# Changing a minibinder against an Rrf2 family transcriptional regulator

The target was an Rrf2 family transcriptional regulator, and the starting design was a helical minibinder of 63 residues. Every structure and binding outcome here is a computer prediction, not a measurement.

Target sequence: MLSAKTEYACLALVRLAAEHASGQPVQGRRLAAEEGIPEGFLVQILQELKRLGLVVSTRGACGGYRLARDPDELSLGEVLDLVDGPPSGAGCVAKPSPLGEAVAEALIESASAERQRLRGVTLADVAAQATAPGGMYYI

Starting design: QSAEERYYEMANRIMKAIEKIGSKELFERANEAFLAAKDKDFEDEELQEAIRDLLDEVEEILQ

Here is the predicted structure of the unmutated complex.
Amino acid sequence: MLSAKTEYACLALVRLAAEHASGQPVQGRRLAAEEGIPEGFLVQILQELKRLGLVVSTRGACGGYRLARDPDELSLGEVLDLVDGPPSGAGCVAKPSPLGEAVAEALIESASAERQRLRGVTLADVAAQATAPGGMYYI
Amino acid sequence: QSAEERYYEMANRIMKAIEKIGSKELFERANEAFLAAKDKDFEDEELQEAIRDLLDEVEEILQ
């Protein structure tokens, strides 16, 4: 399960991916309003994404945020690696046991497989999926 | 460590703590505090104190 911070970070990045071809920055307030992200939290998240090299910002009345990398070349798996760190299945177990270790190992294997699948899913893929048949229609 | 860096470090810790607590009221208070800080001078002592007080409150709840 993604944390709320991580979920908002992914949503912001996919929204920027959807706007990337226009070449125009997206204002943070507009991003928050359109994607339903609390603006105060989004401010913190965008600063973190900028520090991680995933977004760049531009100042001025026409300023805002853009992806720092091509959305076809940046996967959700890479985003999660940078924002959340590597997959972990370890829980808060007071005392390890052979059965507890087997459970933890199975959970780590599952989380690792999930992360690997997401490394095959680009931000561009997710943005395009939002406009595909069965998704949101426009015009 | 600059005042800006201290602010963002505390804000990040607040967000982590609030996720664990799950309180809607603390979430709304934090969101308003972060938004109010958006255009302020990070050297502002009232800002630094307000964010530190919120951080102390949420981390105390988790302990």
């Amino acid at each position: 399960m993604l944390s709320a911070k991580t979920e908002y970070a992914c949503l912001a990045l996919v929204r920027l991916a959807a706007e990337h071809a226009s070449g125009q920055p997206v204002q943070g307030r507009r991003l928050a309003a359109e994607e339903g992200i609390p603006e105060g939290f989004l401010v913190q998240i965008l600063q973190e994404l900028k520090r991680l090299g995933l977004v760049v910002s531009t100042r001025g009345a026409c300023g805002g945020y853009r992806l720092a990398r091509d959305p076809d070349e940046l996967s959700l798996g890479e985003v999660l690696d940078l924002v959340d760190g590597p997959p972990s299945g370890a829980g808060c177990v007071a005392k390890p046991s052979p059965l507890g270790e087997a459970v933890a190992e199975a959970l780590i294997e599952s989380a690792s497989a999930e992360r690997q699948r997401l490394r095959g899913v680009t931000l561009a893929d997710v943005a395009a999926q939002a406009t595909a048949p069965g998704g949101m229609y426009y015009i | 460590q600059s005042a800006e860096e201290r602010y963002y470090e505390m804000a990040n810790r607040i967000m982590k703590a609030i996720e664990k607590i799950g309180s809607k009221e603390l979430f709304e208070r934090a969101n308003e505090a972060f938004l109010a800080a958006k255009d302020k001078d990070f050297e502002d002592e009232e800002l630094q104190e307000a964010i530190r007080d919120l951080l102390d409150e949420v981390e105390e709840i988790l302990q």

The binder sat with its first two helices against the target's stretch from P38 to Q47. On helix 1, Y7, Y8, A11 and M15 gathered around target Q44, while E19 reached target S3 and A4. On helix 2, F27, A30, N31 and F34 surrounded target F41, with N31 hydrogen bonding to the backbone there. Further along, binder L35 and K38 met target E39, and K38 also lay near the positive charge of target R29.

## Mutant 1: M15F

The binder was altered by M15F, and its predicted grip on the target loosened. On helix 1, M15 had rested against target F41 and Q44, but the mutant could not be placed with confidence. A rigid ring may have been harder to fit than a flexible methionine in these particular surroundings. The starting design was kept.

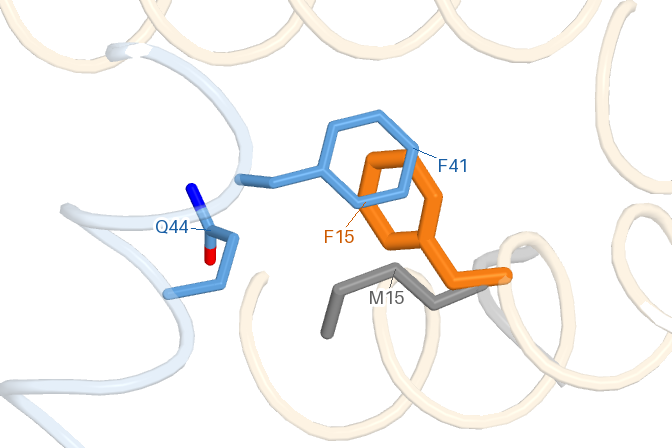
M15F overlaid on the earlier pose near target F41 and Q44, with the old side chain in gray, the new one in orange and target residues in blue. Dashes in these pictures mark polar contacts in a single prediction; some don't hold up in repeat predictions, and the text doesn't count them.

## Mutant 2: F42Y

For this binder, F42Y was predicted to be roughly binding-neutral. Position 42 lies in a binder loop, and neither ring made steady contact with the target. Elsewhere, binder N31 lost its packing against target P38, and binder K38 was no longer close to target R29, with little net effect. The change was not carried forward.

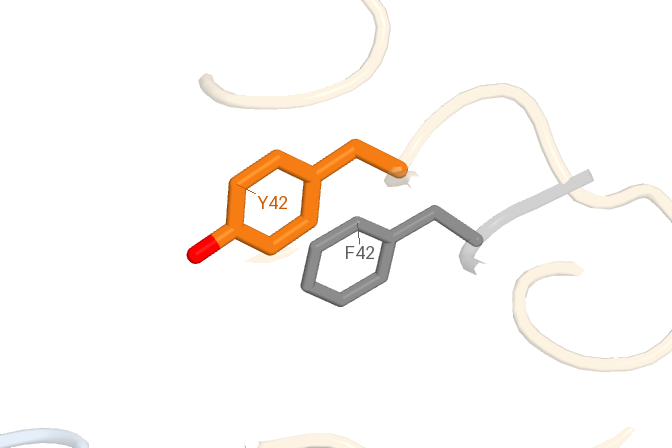
F42Y in the binder, with no target residue near enough to be drawn.

## Mutant 3: F27D and F34L

With F27D and F34L introduced, the modelled affinity fell. Both rings belonged to helix 2, where F27 had covered target P38 and F41, and F34 had covered target G40, F41 and Q44. No reliable pose emerged for the mutant. A charge beside nonpolar groups at 27 or a smaller side chain at 34 could each be responsible, and both changes were dropped.

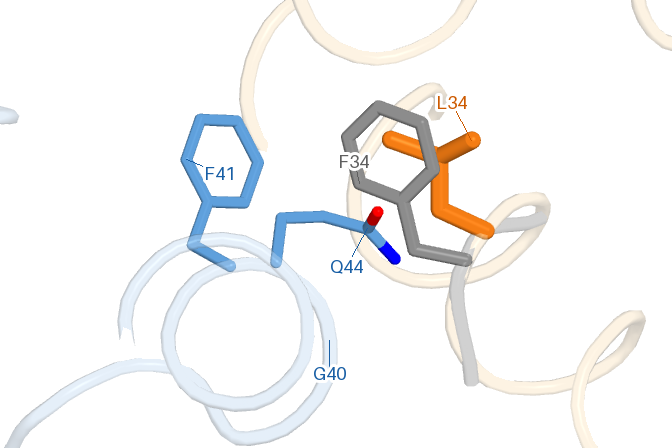
F34L overlaid on the earlier pose, beside target G40, F41 and Q44.

## Mutant 4: N31S

Computed affinity following N31S turned out lower. From helix 2, N31 had touched target P38 and F41 and hydrogen bonded to the backbone of G40 and F41. Serine can also form hydrogen bonds, but it is probably too short to reach the same partners. The mutant's placement was uncertain, and asparagine stayed.

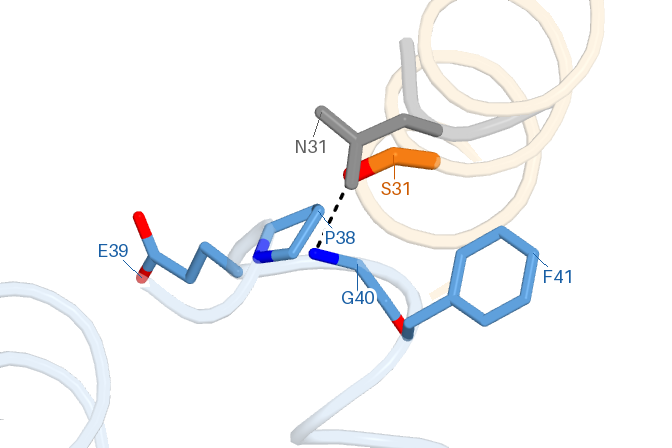
N31S beside target P38, E39, G40 and F41.

## Mutant 5: Y8F and E19D

The prediction for Y8F with E19D was improved binding. On helix 1, Y8 had leaned on target Q44 and Q47, whereas F8, lacking the hydroxyl, touched only Q47. The shorter D19 kept the hydrogen bond that E19 had made to the backbone of target A4, but gave up contact with target S3.

These contacts do not explain the gain, and neither change can be credited alone. The pair went forward in the best design so far.

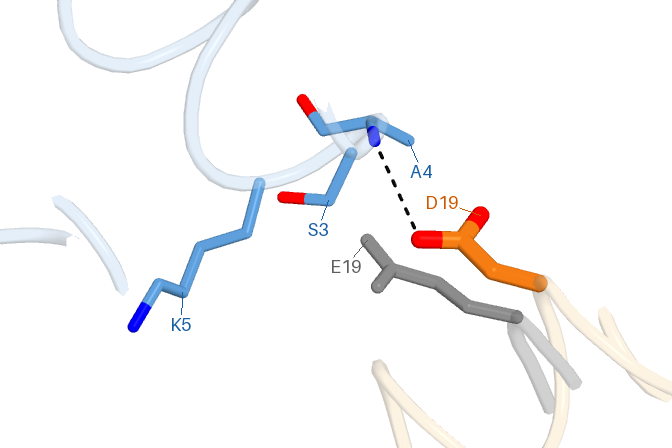
E19D beside target S3, A4 and K5.

## Mutant 6: I18L

Changing the binder by I18L tightened its predicted grip. On helix 1, I18 had made no lasting contact with the target, but L18 reached target F41. Leucine is the same size as isoleucine and branches further from the backbone, which may have brought its nonpolar tip up to the ring. This mutant became the best design so far.

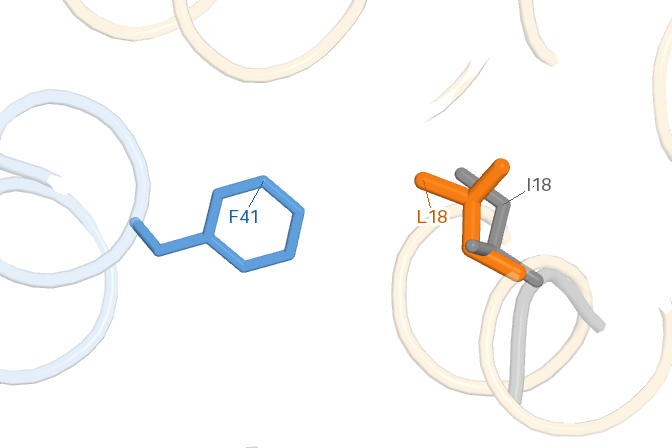
I18L beside target F41.

## Mutant 7: N31I

N31I was predicted to hinder binding severely. Isoleucine's side chain cannot replace the hydrogen bonds from binder N31 to the backbone of target G40 and F41, and no convincing pose was found. Together with N31S, this suggests that the site needs both the reach and the polar amide of asparagine. The change was discarded.

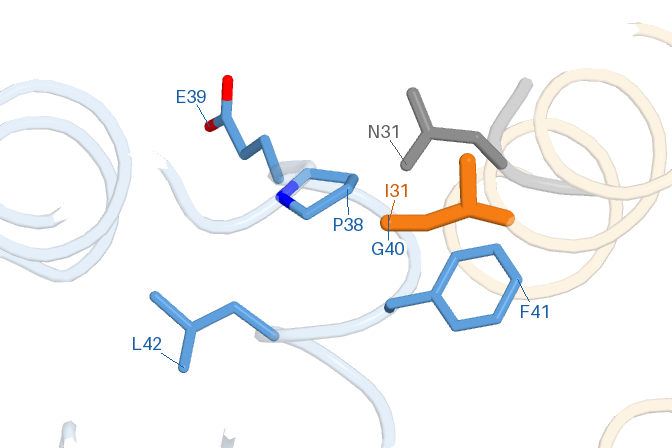
N31I overlaid on the earlier pose, beside the target's stretch from P38 to L42.

## Mutant 8: E49K

With E49K in place, the computed affinity held about steady. This position on binder helix 3 had no persistent contact with the target before or after, which probably explains why a charge reversal mattered so little. The design kept E49.

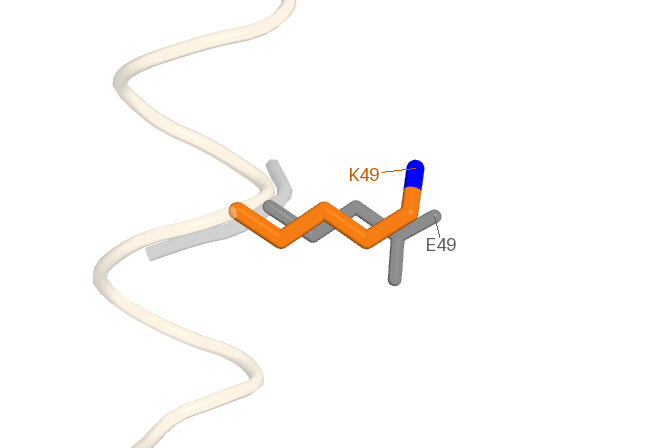
E49K in the binder, with no target residue close enough to show.

## Mutant 9: F27M

Predicted affinity after F27M was essentially unchanged. Binder F27 had touched target P38 and F41, while M27 touched only F41. A long, flexible, nonpolar side chain could apparently stand in for the ring, but the change was not adopted in this round.

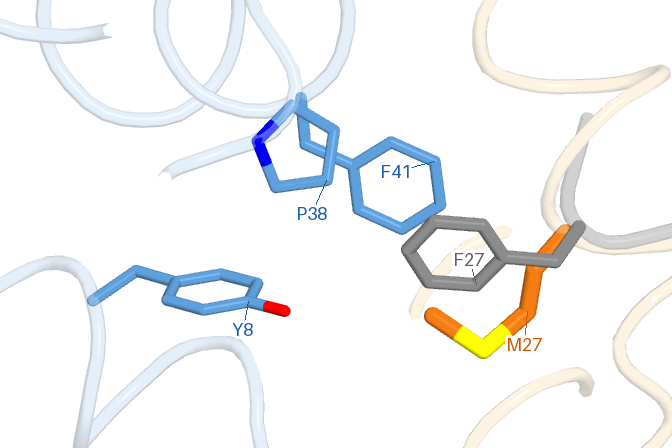
F27M beside the target's Y8, P38 and F41.

## Mutant 10: K24E and F42Y

For K24E with F42Y, the model returned greatly impaired binding. Neither K24 on binder helix 2 nor F42 in the loop had been in steady contact with the target, and the mutant had no dependable pose, so the contacts offer no explanation. F42Y had been neutral on the starting design, which casts suspicion on K24E or the combination, although K24E was never tried alone. Neither was kept.

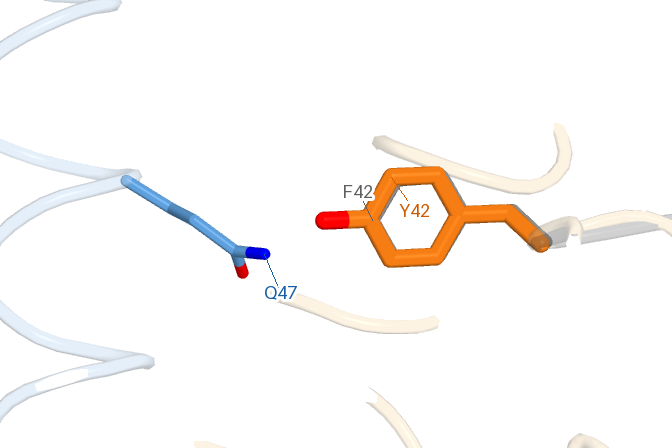
F42Y overlaid on the earlier pose, with target Q47.

## Mutant 11: F8K and N12Y

The binder was altered by F8K and N12Y, and its modelled grip loosened sharply. In the best design so far, F8 on helix 1 now lay against target E48 and R51, and binder N12 hydrogen bonded to target K5. The mutant could not be positioned reliably.

Lysine would replace a flat packing surface with a positive charge near target R51, and tyrosine might be too bulky to preserve the bond to target K5. Either could have done the damage, and both were dropped.

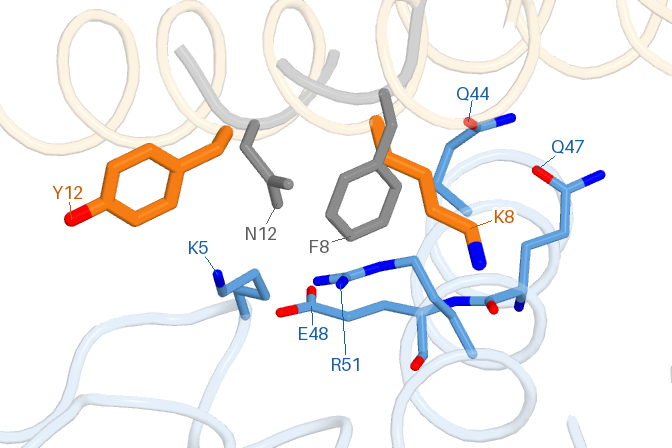
F8K and N12Y overlaid on the earlier pose, beside target K5, Q44, Q47, E48 and R51.

## Mutant 12: D19Y

For this binder, D19Y was expected to hinder binding greatly. On helix 1, D19 had nestled against target A4 and hydrogen bonded to its backbone. With tyrosine, no trustworthy pose remained. Glutamate and aspartate had both made that bond, so the spot seems to suit a carboxylate better than a large ring. D19 stayed.

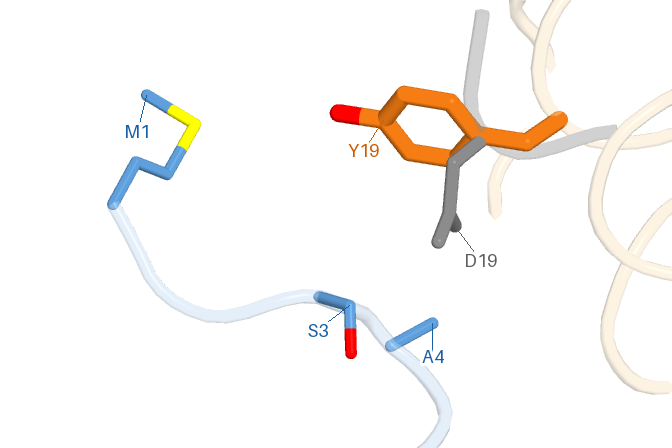
D19Y overlaid on the earlier pose, beside target M1, S3 and A4.

## Mutant 13: F34M

With F34M introduced, the predicted affinity fell steeply. Binder F34 had lain across target G40, F41 and Q44, and the methionine version found no clear placement. Glycine leaves the backbone exposed, and a broad, flat ring may cover that patch in a way a thin chain cannot. The earlier loss involving F34L fits this reading, though it came with another change. Phenylalanine was retained.

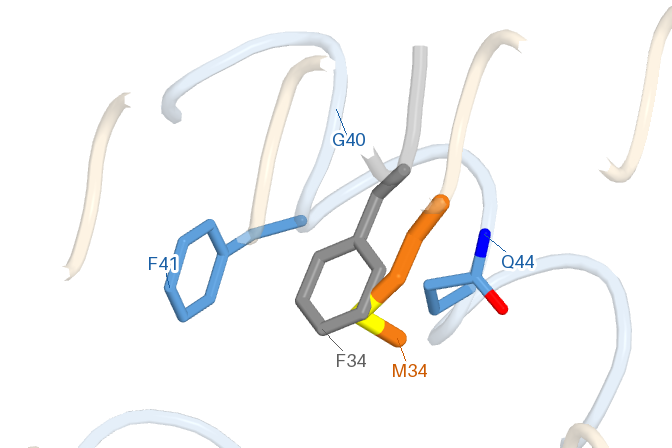
F34M overlaid on the earlier pose, beside target G40, F41 and Q44.

## Mutant 14: M15F and L47M

Computed affinity following M15F and L47M turned out higher. Binder M15 had been touching target K5, F41 and Q44. F15 kept K5 and F41 and exchanged Q44 for the nonpolar I45, a natural partner for a ring. Position 47 on binder helix 3 had no steady target contact with either side chain, and binder Y7 lost its hydrogen bond to target Q44.

M15F alone had fared worse on the starting design. The intervening changes, perhaps nearby I18L, may have made room for the ring, or L47M may have contributed from within the binder. The two changes entered the best design so far together.

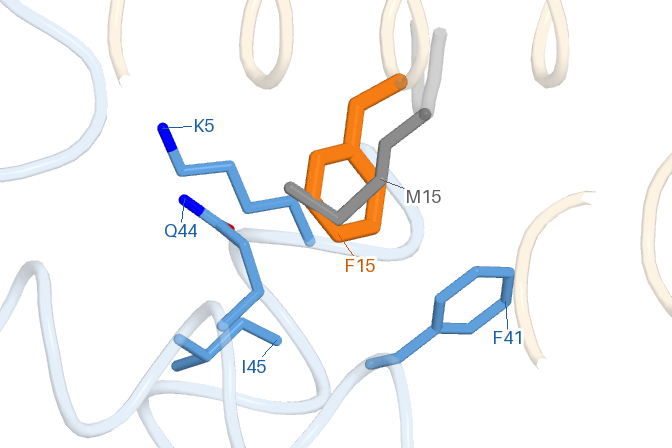
M15F beside target K5, F41, Q44 and I45.

## Mutant 15: F27V and K38L

The prediction for F27V with K38L was much poorer binding. On helix 2, F27 had met target P38 and F41, while K38 by now rested on target V43, still near target R29. The mutant's pose was uncertain. Valine may be too short to reach target F41, and leucine lacks lysine's length and charged tip, but the effects cannot be separated. Both changes were left behind.

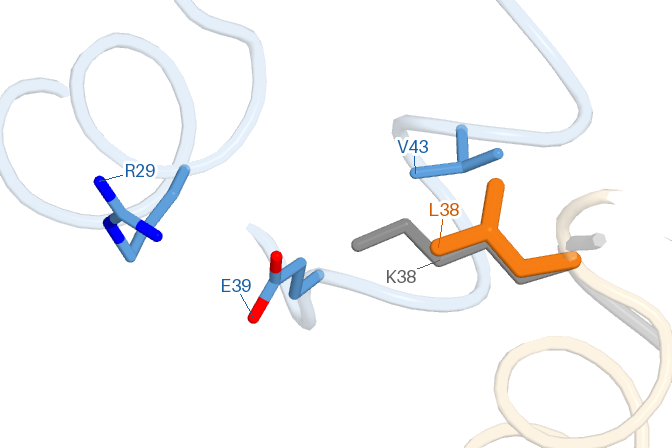
K38L beside target R29, E39 and V43.

## Mutant 16: K38I

Altering the binder by K38I greatly loosened its predicted grip. On paper, isoleucine would suit target V43 and remove the repulsion between binder K38 and target R29, yet no credible pose emerged. Lysine's long, flexible chain may fit this spot better than a short, branched one. K38 remained.

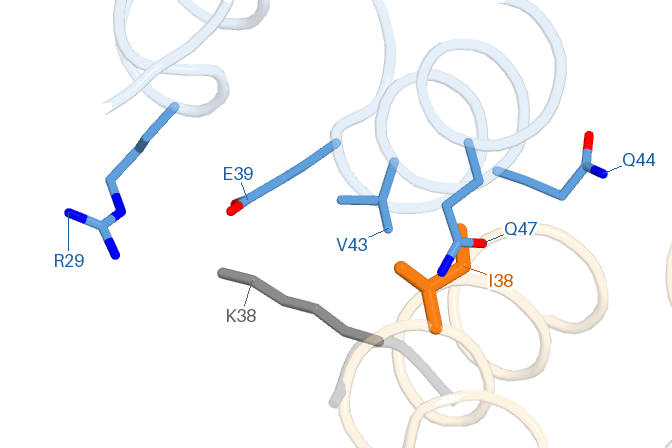
K38I overlaid on the earlier pose, beside target R29, E39, V43, Q44 and Q47.

## Mutant 17: K38E

K38E was predicted to hinder binding badly. Glutamate might have paired with target R29, but it would also lie near target E39, lysine's salt bridge partner in the starting design. The mutant could not be confidently placed, so the cause is unclear. With nonpolar and acidic replacements both faring poorly, lysine's combination of length and positive charge may be what counts. The change was rejected.

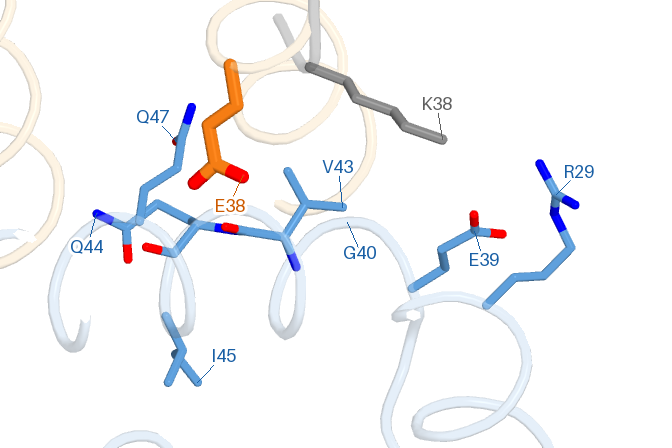
K38E overlaid on the earlier pose, among target residues including R29, E39 and V43.

## Mutant 18: F27M

With F27M introduced into the best design so far, the modelled affinity rose, and the change was kept. As in mutant 9, binder M27 held on to target F41 and gave up the ring's contact with target P38, so those contacts do not explain the different outcome. The binder had since gained F15 and M47. Because F15 also touched target F41, a flexible neighbor at 27 may have let the side chains settle together more comfortably.

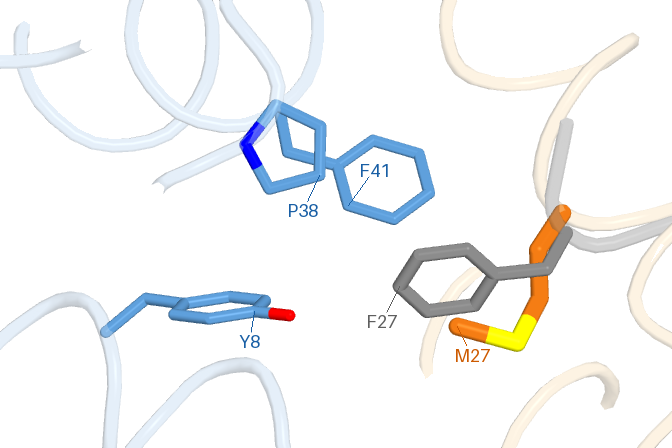
F27M with the target's Y8, P38 and F41.

## The final design

The best design overall: QSAEERYFEMANRIFKALDKIGSKELMERANEAFLAAKDKDFEDEEMQEAIRDLLDEVEEILQ

It carried Y8F, M15F, I18L, E19D, F27M and L47M, and was predicted to bind far better than the start, with a confidently modelled interface. In this complex, binder E4 formed a salt bridge with target R51, binder Y7 hydrogen bonded to target Q47, and binder F15 touched target Q44 as well as K5, F41 and I45. Some earlier contacts did not persist: binder L18 no longer made steady contact with the target, and binder D19 rested against target S3 without its bond to A4.

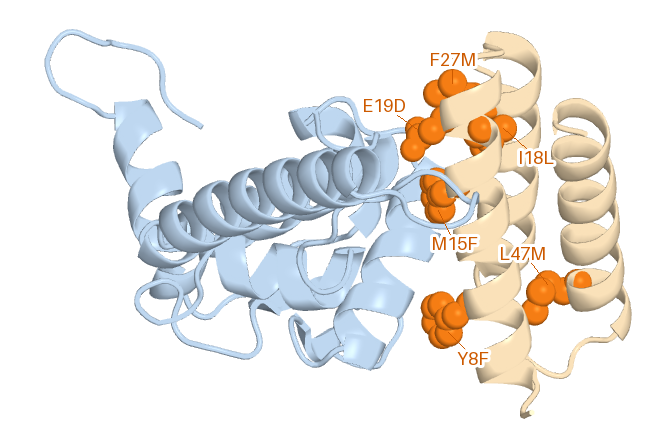
The whole final complex, with the target in pale blue, the binder in pale orange and the side chains that differ from the start as orange spheres.

## What this target wants from a binder

The predictions favor a nonpolar cradle around target F41, built from binder F15, M27, A30 and F34, with N31 anchoring it to the backbone of target G40 and F41. Position 34 appears to need an aromatic ring, and position 31 the amide of asparagine. Position 27 suits a large or long nonpolar side chain. Both F15 and M27 were part of a gain only once other changes were present, so packing changes can be worth retrying as their neighbors change.

Around that center, the favored binder has Y7 and A11 against target Q44, a ring at 8 against target Q47, E48 and R51, and a hydrogen bonding partner for target K5 at 12. It also has leucine at 18, a small acidic residue at 19, and lysine at 38 despite the nearby target R29.

The predictions argue against serine or isoleucine at binder position 31, methionine at 34, a bulky ring at 19, and branched nonpolar or acidic residues at 38. Short or charged residues at 27, along with F8K, N12Y and K24E, also deserve caution, though these were tried only alongside other changes.